Side-chain swaps in a nanobody against an antibiotic biosynthesis monooxygenase

The target is an antibiotic biosynthesis monooxygenase from Pseudoroseomonas, or possibly one domain of it: MLHVIAEFTARPGQEEALRQALEEVLAPTRAEDGCHEYTLLGDAARPGHLILRETWRDDAALDAHFGQPHMKRLIARFDALLAAPPAIHRLRELG

The starting nanobody, numbered sequentially rather than by an antibody scheme, is: QVQLQESGGGLVQPGGSLRLSCAASGTTFSTFYVGWYRQAPGKERELVASIFLETVLIYAESVEGRFTISRDNVKNTLYLQMNSLKPEDTAMYYCRDGGTDSWGQGTQVTVSS

Predicted complex (target, then binder):
Amino acid sequence: MLHVIAEFTARPGQEEALRQALEEVLAPTRAEDGCHEYTLLGDAARPGHLILRETWRDDAALDAHFGQPHMKRLIARFDALLAAPPAIHRLRELG
Amino acid sequence: QVQLQESGGGLVQPGGSLRLSCAASGTTFSTFYVGWYRQAPGKERELVASIFLETVLIYAESVEGRFTISRDNVKNTLYLQMNSLKPEDTAMYYCRDGGTDSWGQGTQVTVSS
């Protein structure tokens, strides 16, 4: 199992647009082969800081995810929506 | 601060090819989002092609199959190979580094008989 934490920071004024853009990929991503969890979380202390908590079968499944049409459409919007590069952490379970 | 300089634009006949280059100086291209945008007269600037996290290639539907984006990390240069050019591709083409929020000054591409 590959665990992923992806952190996104919206540009000022783009918080709702970023939330909606991320929400749009939840259902298609959950339907992908090798996706076990894909959950959008809001940071209670920082509006506009959004987190995806993900679980994938392996690195190959995650790499294939980035090539999916719904993800390519999302990624094309990142330049307009994000204040900074997303932080994407590939993790293994230790406990 | 990154400085971006485009080159390779020009006048070309329909069906022709051009290769655009964008040299970065001051620092290296970011790993986040680098790409090419274009703006035709009277239109908004639009995405043409980009590279996300060095491996994910994104193309506008209007150029997919005809244009190829690539980067050379040794030369610190971003490329756009444009084949099968059409009059609709006529625009000012801009290099973009989204990680440093930087734009080049642009290079003109004109597709005309």
């Amino acid at each position: 199992m590959l665990h992923v934490i992806a952190e996104f920071t919206a540009r000022p004024g783009q918080e709702e647009a970023l939330r909606q853009a991320l929400e749009e990929v939840l259902a298609p991503t959950r339907a992908e082969d090798g996706c076990h969890e894909y959950t959008l979380l809001g940071d209670a202390a920082r509006p506009g800081h959004l987190i995806l908590r993900e679980t994938w079968r392996d690195d190959a499944a995650l790499d294939a995810h980035f090539g999916q049409p719904h993800m390519k459409r999302l990624i094309a919007r990142f330049d307009a929506l994000l204040a900074a590069p997303p932080a994407i952490h590939r993790l293994r379970e230790l406990g | 601060q990154v400085q971006l300089q485009e080159s390779g634009g020009g006048l070309v006949q329909p069906g022709g090819s051009l290769r655009l280059s964008c040299a970065a100086s001051g620092t290296t291209f970011s790993t986040f989002y680098v790409g090419w945008y274009r703006q035709a007269p009277g239109k908004e600037r639009e995405l043409v092609a980009s590279i996300f996290l060095e491996t994910v290639l994104i193309y506008a539907e209007s150029v997919e199959g005809r244009f190829t984006i690539s980067r050379d990390n040794v030369k610190n240069t971003l490329y756009l190979q444009m084949n099968s050019l059409k009059p609709e591709d006529t625009a000012m083409y801009y290099c973009r580094d989204g990680g440093t929020d930087s734009w080049g000054q642009g290079t003109q591409v004109t597709v005309s008989s």

Every structure and every effect on binding described here is a computed prediction, not a measurement.

The first mutant carries F32Y in the binder's CDR1, where Phe32 rests against the target's loop residues Leu82, Pro85 and Pro86. Predicted binding rises over the starting design, and this mutant becomes the reference, the design on which further swaps are made. Tyr32 keeps the prolines but leaves Leu82. Elsewhere, the binder's Val56 gains the target's Lys72 and its Phe52 loses Pro86, so the benefit may come from a small shift in seating.

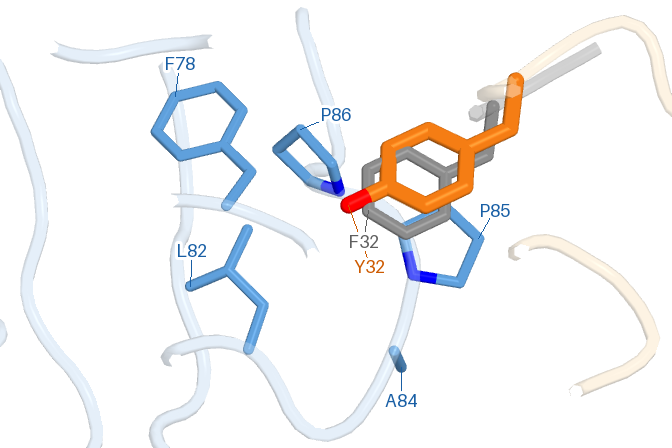
F32Y near the target's Leu82, Pro85 and Pro86, with the old side chain gray, the new one orange and target residues blue. Only one of the repeated predictions is pictured each time, with dashes for its possible hydrogen bonds; the text goes by what most predictions agree on, which may be fewer bonds.

I58E alters a CDR2 isoleucine lying against the target's helical residues Lys72, Ile75 and Ala76. This binder is predicted to underperform the reference by a wide margin. No reliable pose emerges; a carboxylate is probably costly to bury against these largely nonpolar surfaces, even with a lysine nearby.

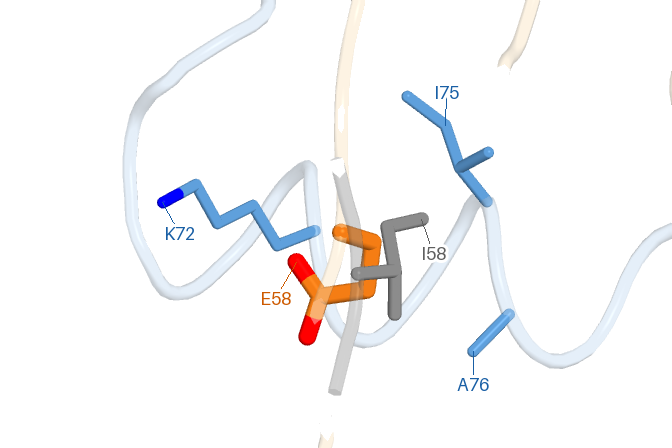
I58E with the target's Lys72, Ile75 and Ala76.

Y33F/G98Y changes Tyr33 in CDR1, which touches the target's Asp79, and Gly98 in CDR3, which only grazes it. If both swaps are applied, binding is expected to fall steeply. Phe33 moves to the target's Ile75 while Tyr98 lies against Asp79. The new ring may crowd the site, but the two effects cannot be separated.

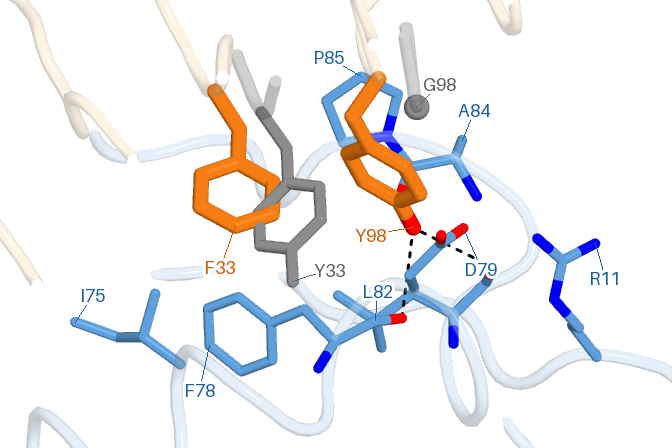
Y33F/G98Y with the target's Ile75, Phe78 and Asp79.

L57Y/I58F replaces two CDR2 neighbours: Leu57, whose backbone hydrogen-bonds to the target's Lys72, and Ile58, which touches Lys72 and Ile75 as well as Ala76. The pair renders the binder far less potent in the prediction. Its placement becomes uncertain, perhaps because one or both rings are too bulky for this close approach to the helix.

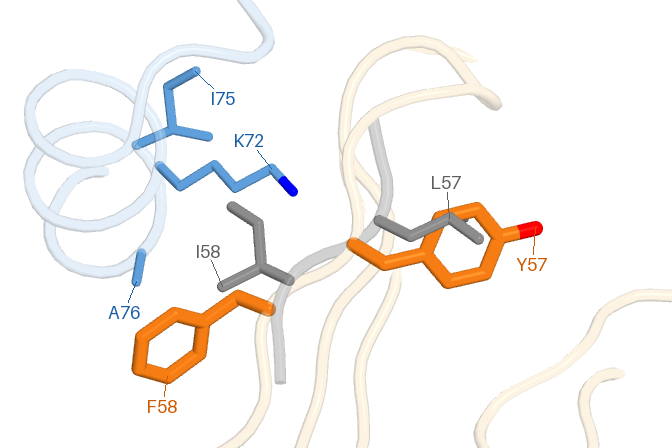
L57Y/I58F with the target's Lys72, Ile75 and Ala76.

Y32F/G98L restores phenylalanine where Tyr32 meets the target's Pro85 and Pro86, and adds a side chain where Gly98 skims Asp79. Modelled binding goes up, and this mutant becomes the reference. Phe32 holds both prolines and reaches the target's Phe78, Leu98 covers Phe78 and Asp79, and the binder's Tyr33 now meets Ile75. Since the mutant differs from the starting design only by G98L, the gain over that design belongs to leucine, which probably fills vacant space beside Phe78.

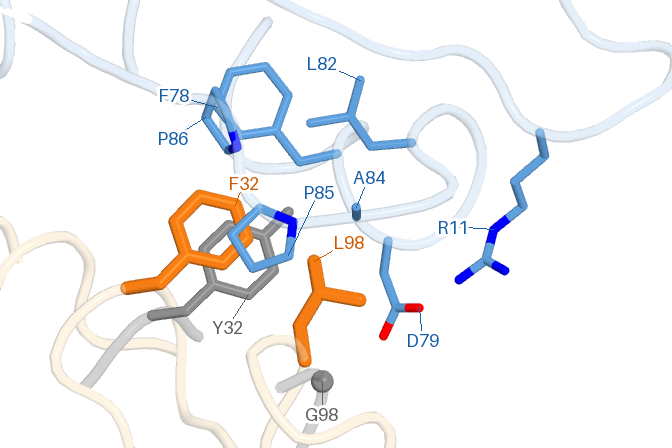
Y32F/G98L with the target's Phe78, Asp79, Pro85 and Pro86.

L98K puts a positive charge where Leu98 sits against the target's Phe78 and Asp79. The resulting binder is predicted to fall far short of the reference. It has no dependable pose, which suggests that nonpolar cover for Phe78 matters more here than a possible charge pair with Asp79.

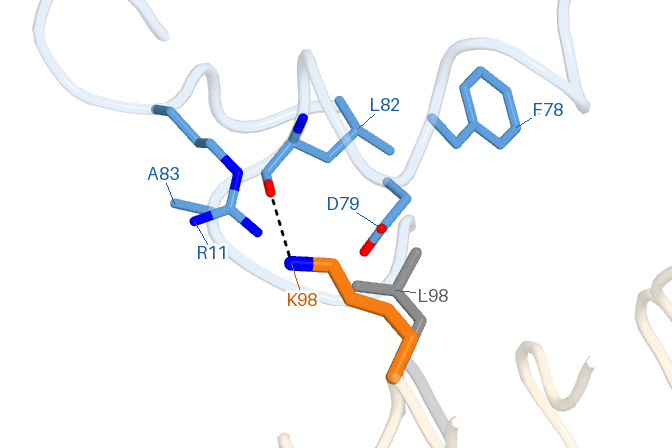
L98K with the target's Arg11, Phe78 and Asp79.

V56S acts on CDR2, where Val56 touches the target's Phe66 and Lys72. With this swap, computed binding drops sharply. Ser56 forms a hydrogen bond to the backbone of Phe66, but this apparently cannot repay the loss of valine's hydrophobic packing.

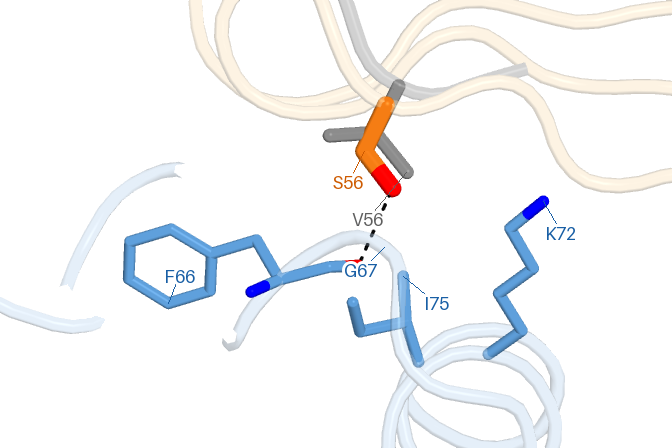
V56S with the target's Phe66, Gly67 and Lys72.

Y33D/I58V shortens two binder residues, Tyr33 on the target's Ile75 and Ile58 on Lys72 and Ile75. Together the swaps leave a much weaker predicted binder. Asp33 hardly reaches Ile75, whereas Val58 keeps both partners and adds Ala76. Lost packing at position 33, with an acid brought near the target's Asp79, is a plausible cause, though valine may share the blame.

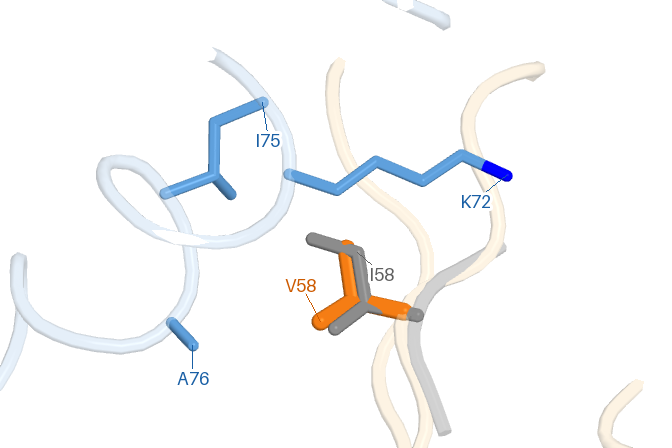
I58V with the target's Lys72, Ile75 and Ala76.

V56E introduces an acid in place of the valine that meets the target's Phe66 and Lys72. Predicted binding is far below the reference. Glu56 still touches Phe66 but makes no salt bridge to Lys72, so its charge seems to go uncompensated beside an aromatic ring.

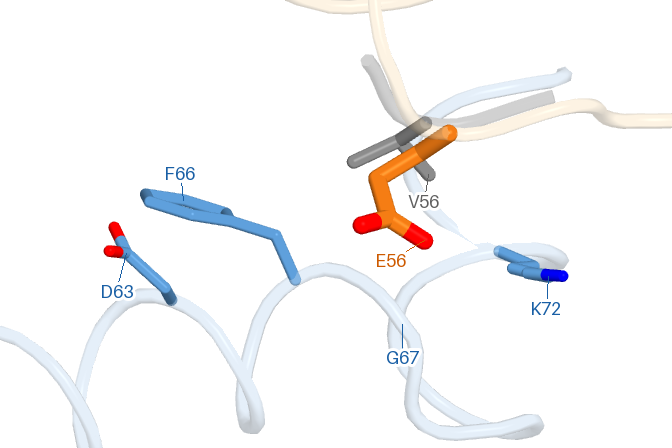
V56E with the target's Asp63, Phe66 and Lys72.

V56R tests the opposite charge at the same contact with Phe66 and Lys72. This binder is expected to trail the reference badly, and it cannot be placed with confidence. Repulsion from Lys72 may contribute, but the losses with serine, glutamate and arginine together point to a need for a compact nonpolar side chain.

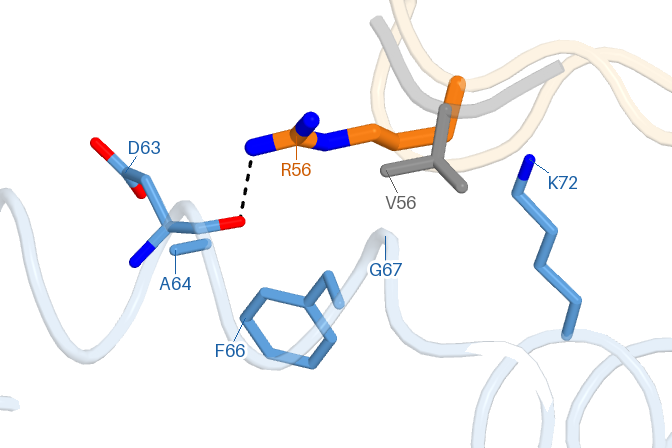
V56R with the target's Asp63, Phe66 and Lys72.

I58L exchanges the isoleucine on the target's Lys72 and Ile75 for its isomer. If it is applied, binding is predicted to go down. Leu58 touches the same residues, so the contacts do not explain the loss; isoleucine's branch near the backbone may simply fit better.

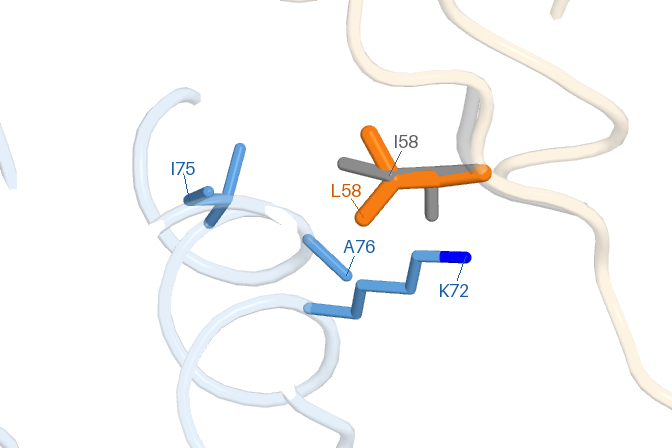
I58L with the target's Lys72, Ile75 and Ala76.

F52I removes a CDR2 ring that lies among the target's Phe66, Ile75 and Phe78. The swap greatly lowers the binder's modelled potency. No trustworthy pose remains, and the likely reason is that isoleucine, although hydrophobic, lacks the broad face needed to span this patch.

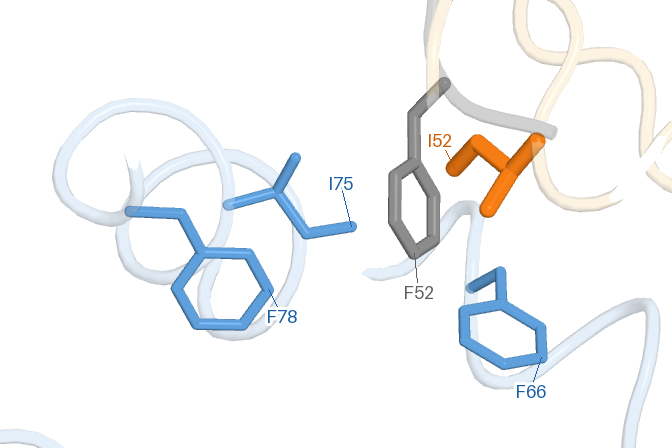
F52I with the target's Phe66, Ile75 and Phe78.

Y33Q places an amide where the binder's Tyr33 leans on the target's Ile75. Predicted binding improves, and this mutant becomes the reference. Gln33 hydrogen-bonds to the backbone of Ile75. Its neutral, flexible side chain appears to have the reach and the donor group for a bond that none of the other residues tried here makes.

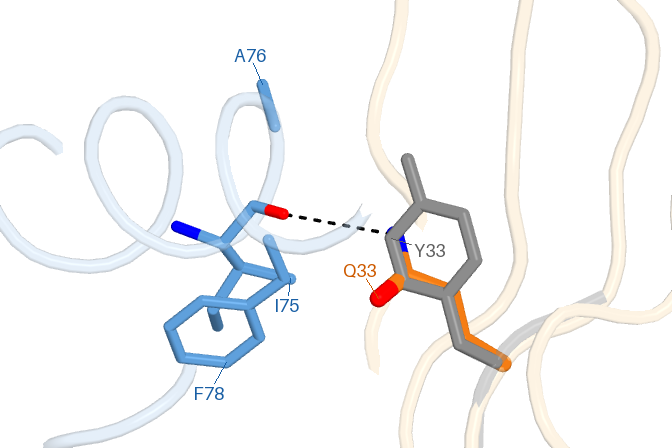
Y33Q with the target's Ile75, Ala76 and Phe78.

G99I enlarges a CDR3 glycine that just brushes the target's Pro85. This binder is computed to perform much worse than the reference. Ile99 does settle against Pro85, but the binder's Phe32 loses Phe78 and Gln33 loses its bond to Ile75. The added bulk probably pushes the binder away from more valuable contacts.

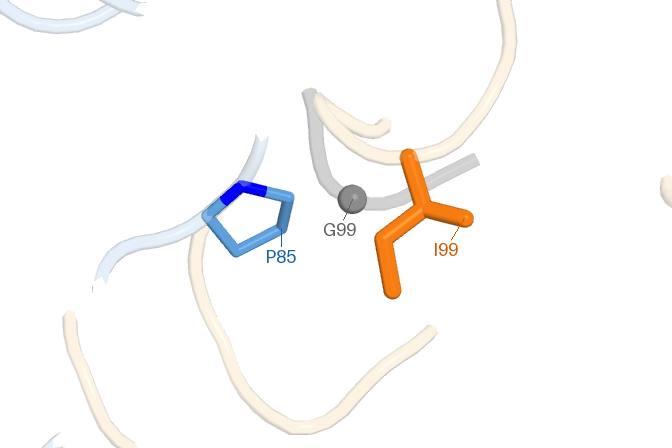
G99I with the target's Pro85.

L57I changes the CDR2 residue whose backbone bonds to the target's Lys72. With it, binding is expected to stay about level, and the reference is kept. Ile57 makes the same hydrogen bond, as suits a contact that depends on the main chain and tolerates a similar side chain.

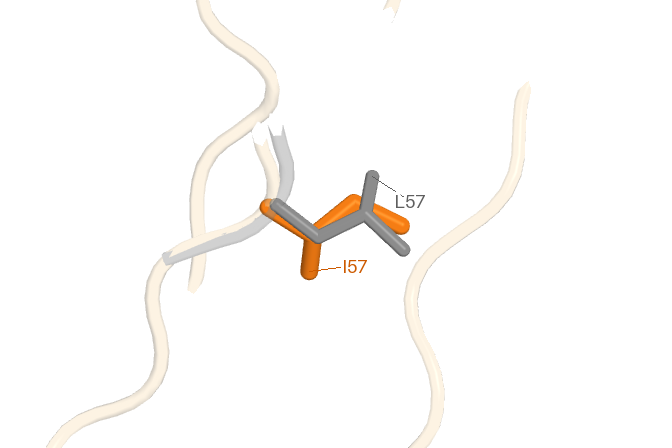
L57I, with no target residue close enough to be drawn.

Q33V/R96Y replaces Gln33, bonded to the target's Ile75, and Arg96 in CDR3, which forms a salt bridge with Asp79 while lying near the like-charged Arg11. The pair makes the binder far less potent by prediction. Val33 only skirts Ile75 and Phe78, and Tyr96 merely rests on Asp79. A new salt bridge from the binder's Asp101 to Arg11 seems not to offset the two lost polar links, whose separate worth is unknown.

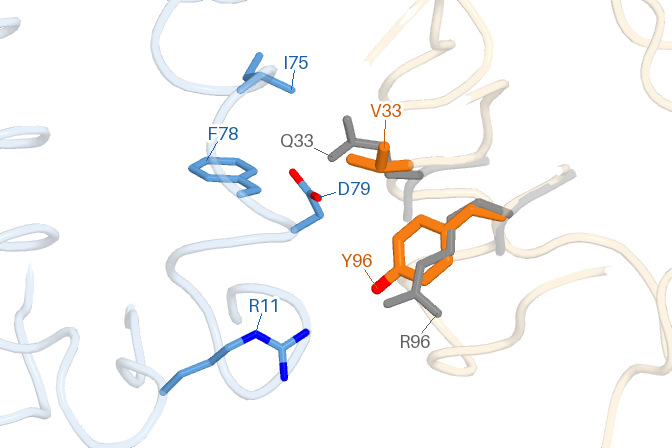
Q33V/R96Y with the target's Arg11, Ile75, Phe78 and Asp79.

The best design overall is the starting nanobody with Y33Q/G98L, position 32 having returned to phenylalanine. Its interface is modelled with confidence, and it is predicted to bind far better than the start. Its sequence is: QVQLQESGGGLVQPGGSLRLSCAASGTTFSTFQVGWYRQAPGKERELVASIFLETVLIYAESVEGRFTISRDNVKNTLYLQMNSLKPEDTAMYYCRDLGTDSWGQGTQVTVSS

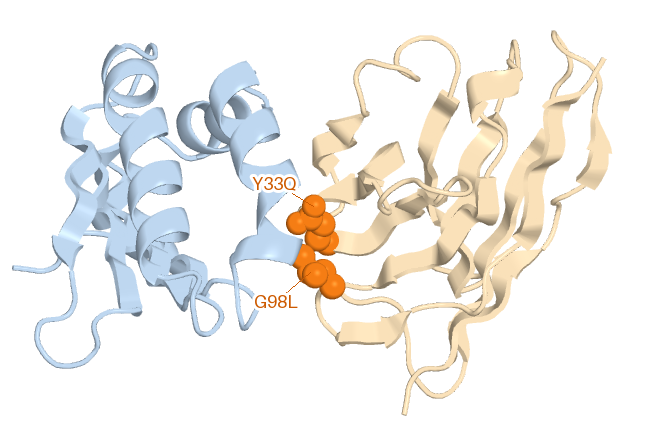
The whole final complex, with the target pale blue, the binder pale orange and the side chains that differ from the start as orange spheres.

The predictions favor a binder that covers the target's helical Phe66, Ile75 and Phe78, and the adjoining loop prolines, with well-fitted hydrophobic side chains. On the binder, that means an aromatic ring at 52, valine at 56 against Phe66 and Lys72, isoleucine rather than leucine at 58, and leucine at 98 beside Phe78. An aromatic residue at 32 lies over Pro85 and Pro86.

The favored polar contacts are specific: Gln33 bonds to the backbone of the target's Ile75, and the main chain at 57, whether leucine or isoleucine, bonds to Lys72. The target's Asp79 is held by the binder's Arg96 and framework Tyr37, while framework Leu47 rests on Ala76, although none of these binder residues is varied alone.

The predictions disfavor charge at binder positions 56, 58 and 98, even when an opposite charge lies nearby on the target. They also argue against serine at 56, removing the ring at 52, and replacing Gly99 with a bulky residue whose new contact comes at the expense of existing ones.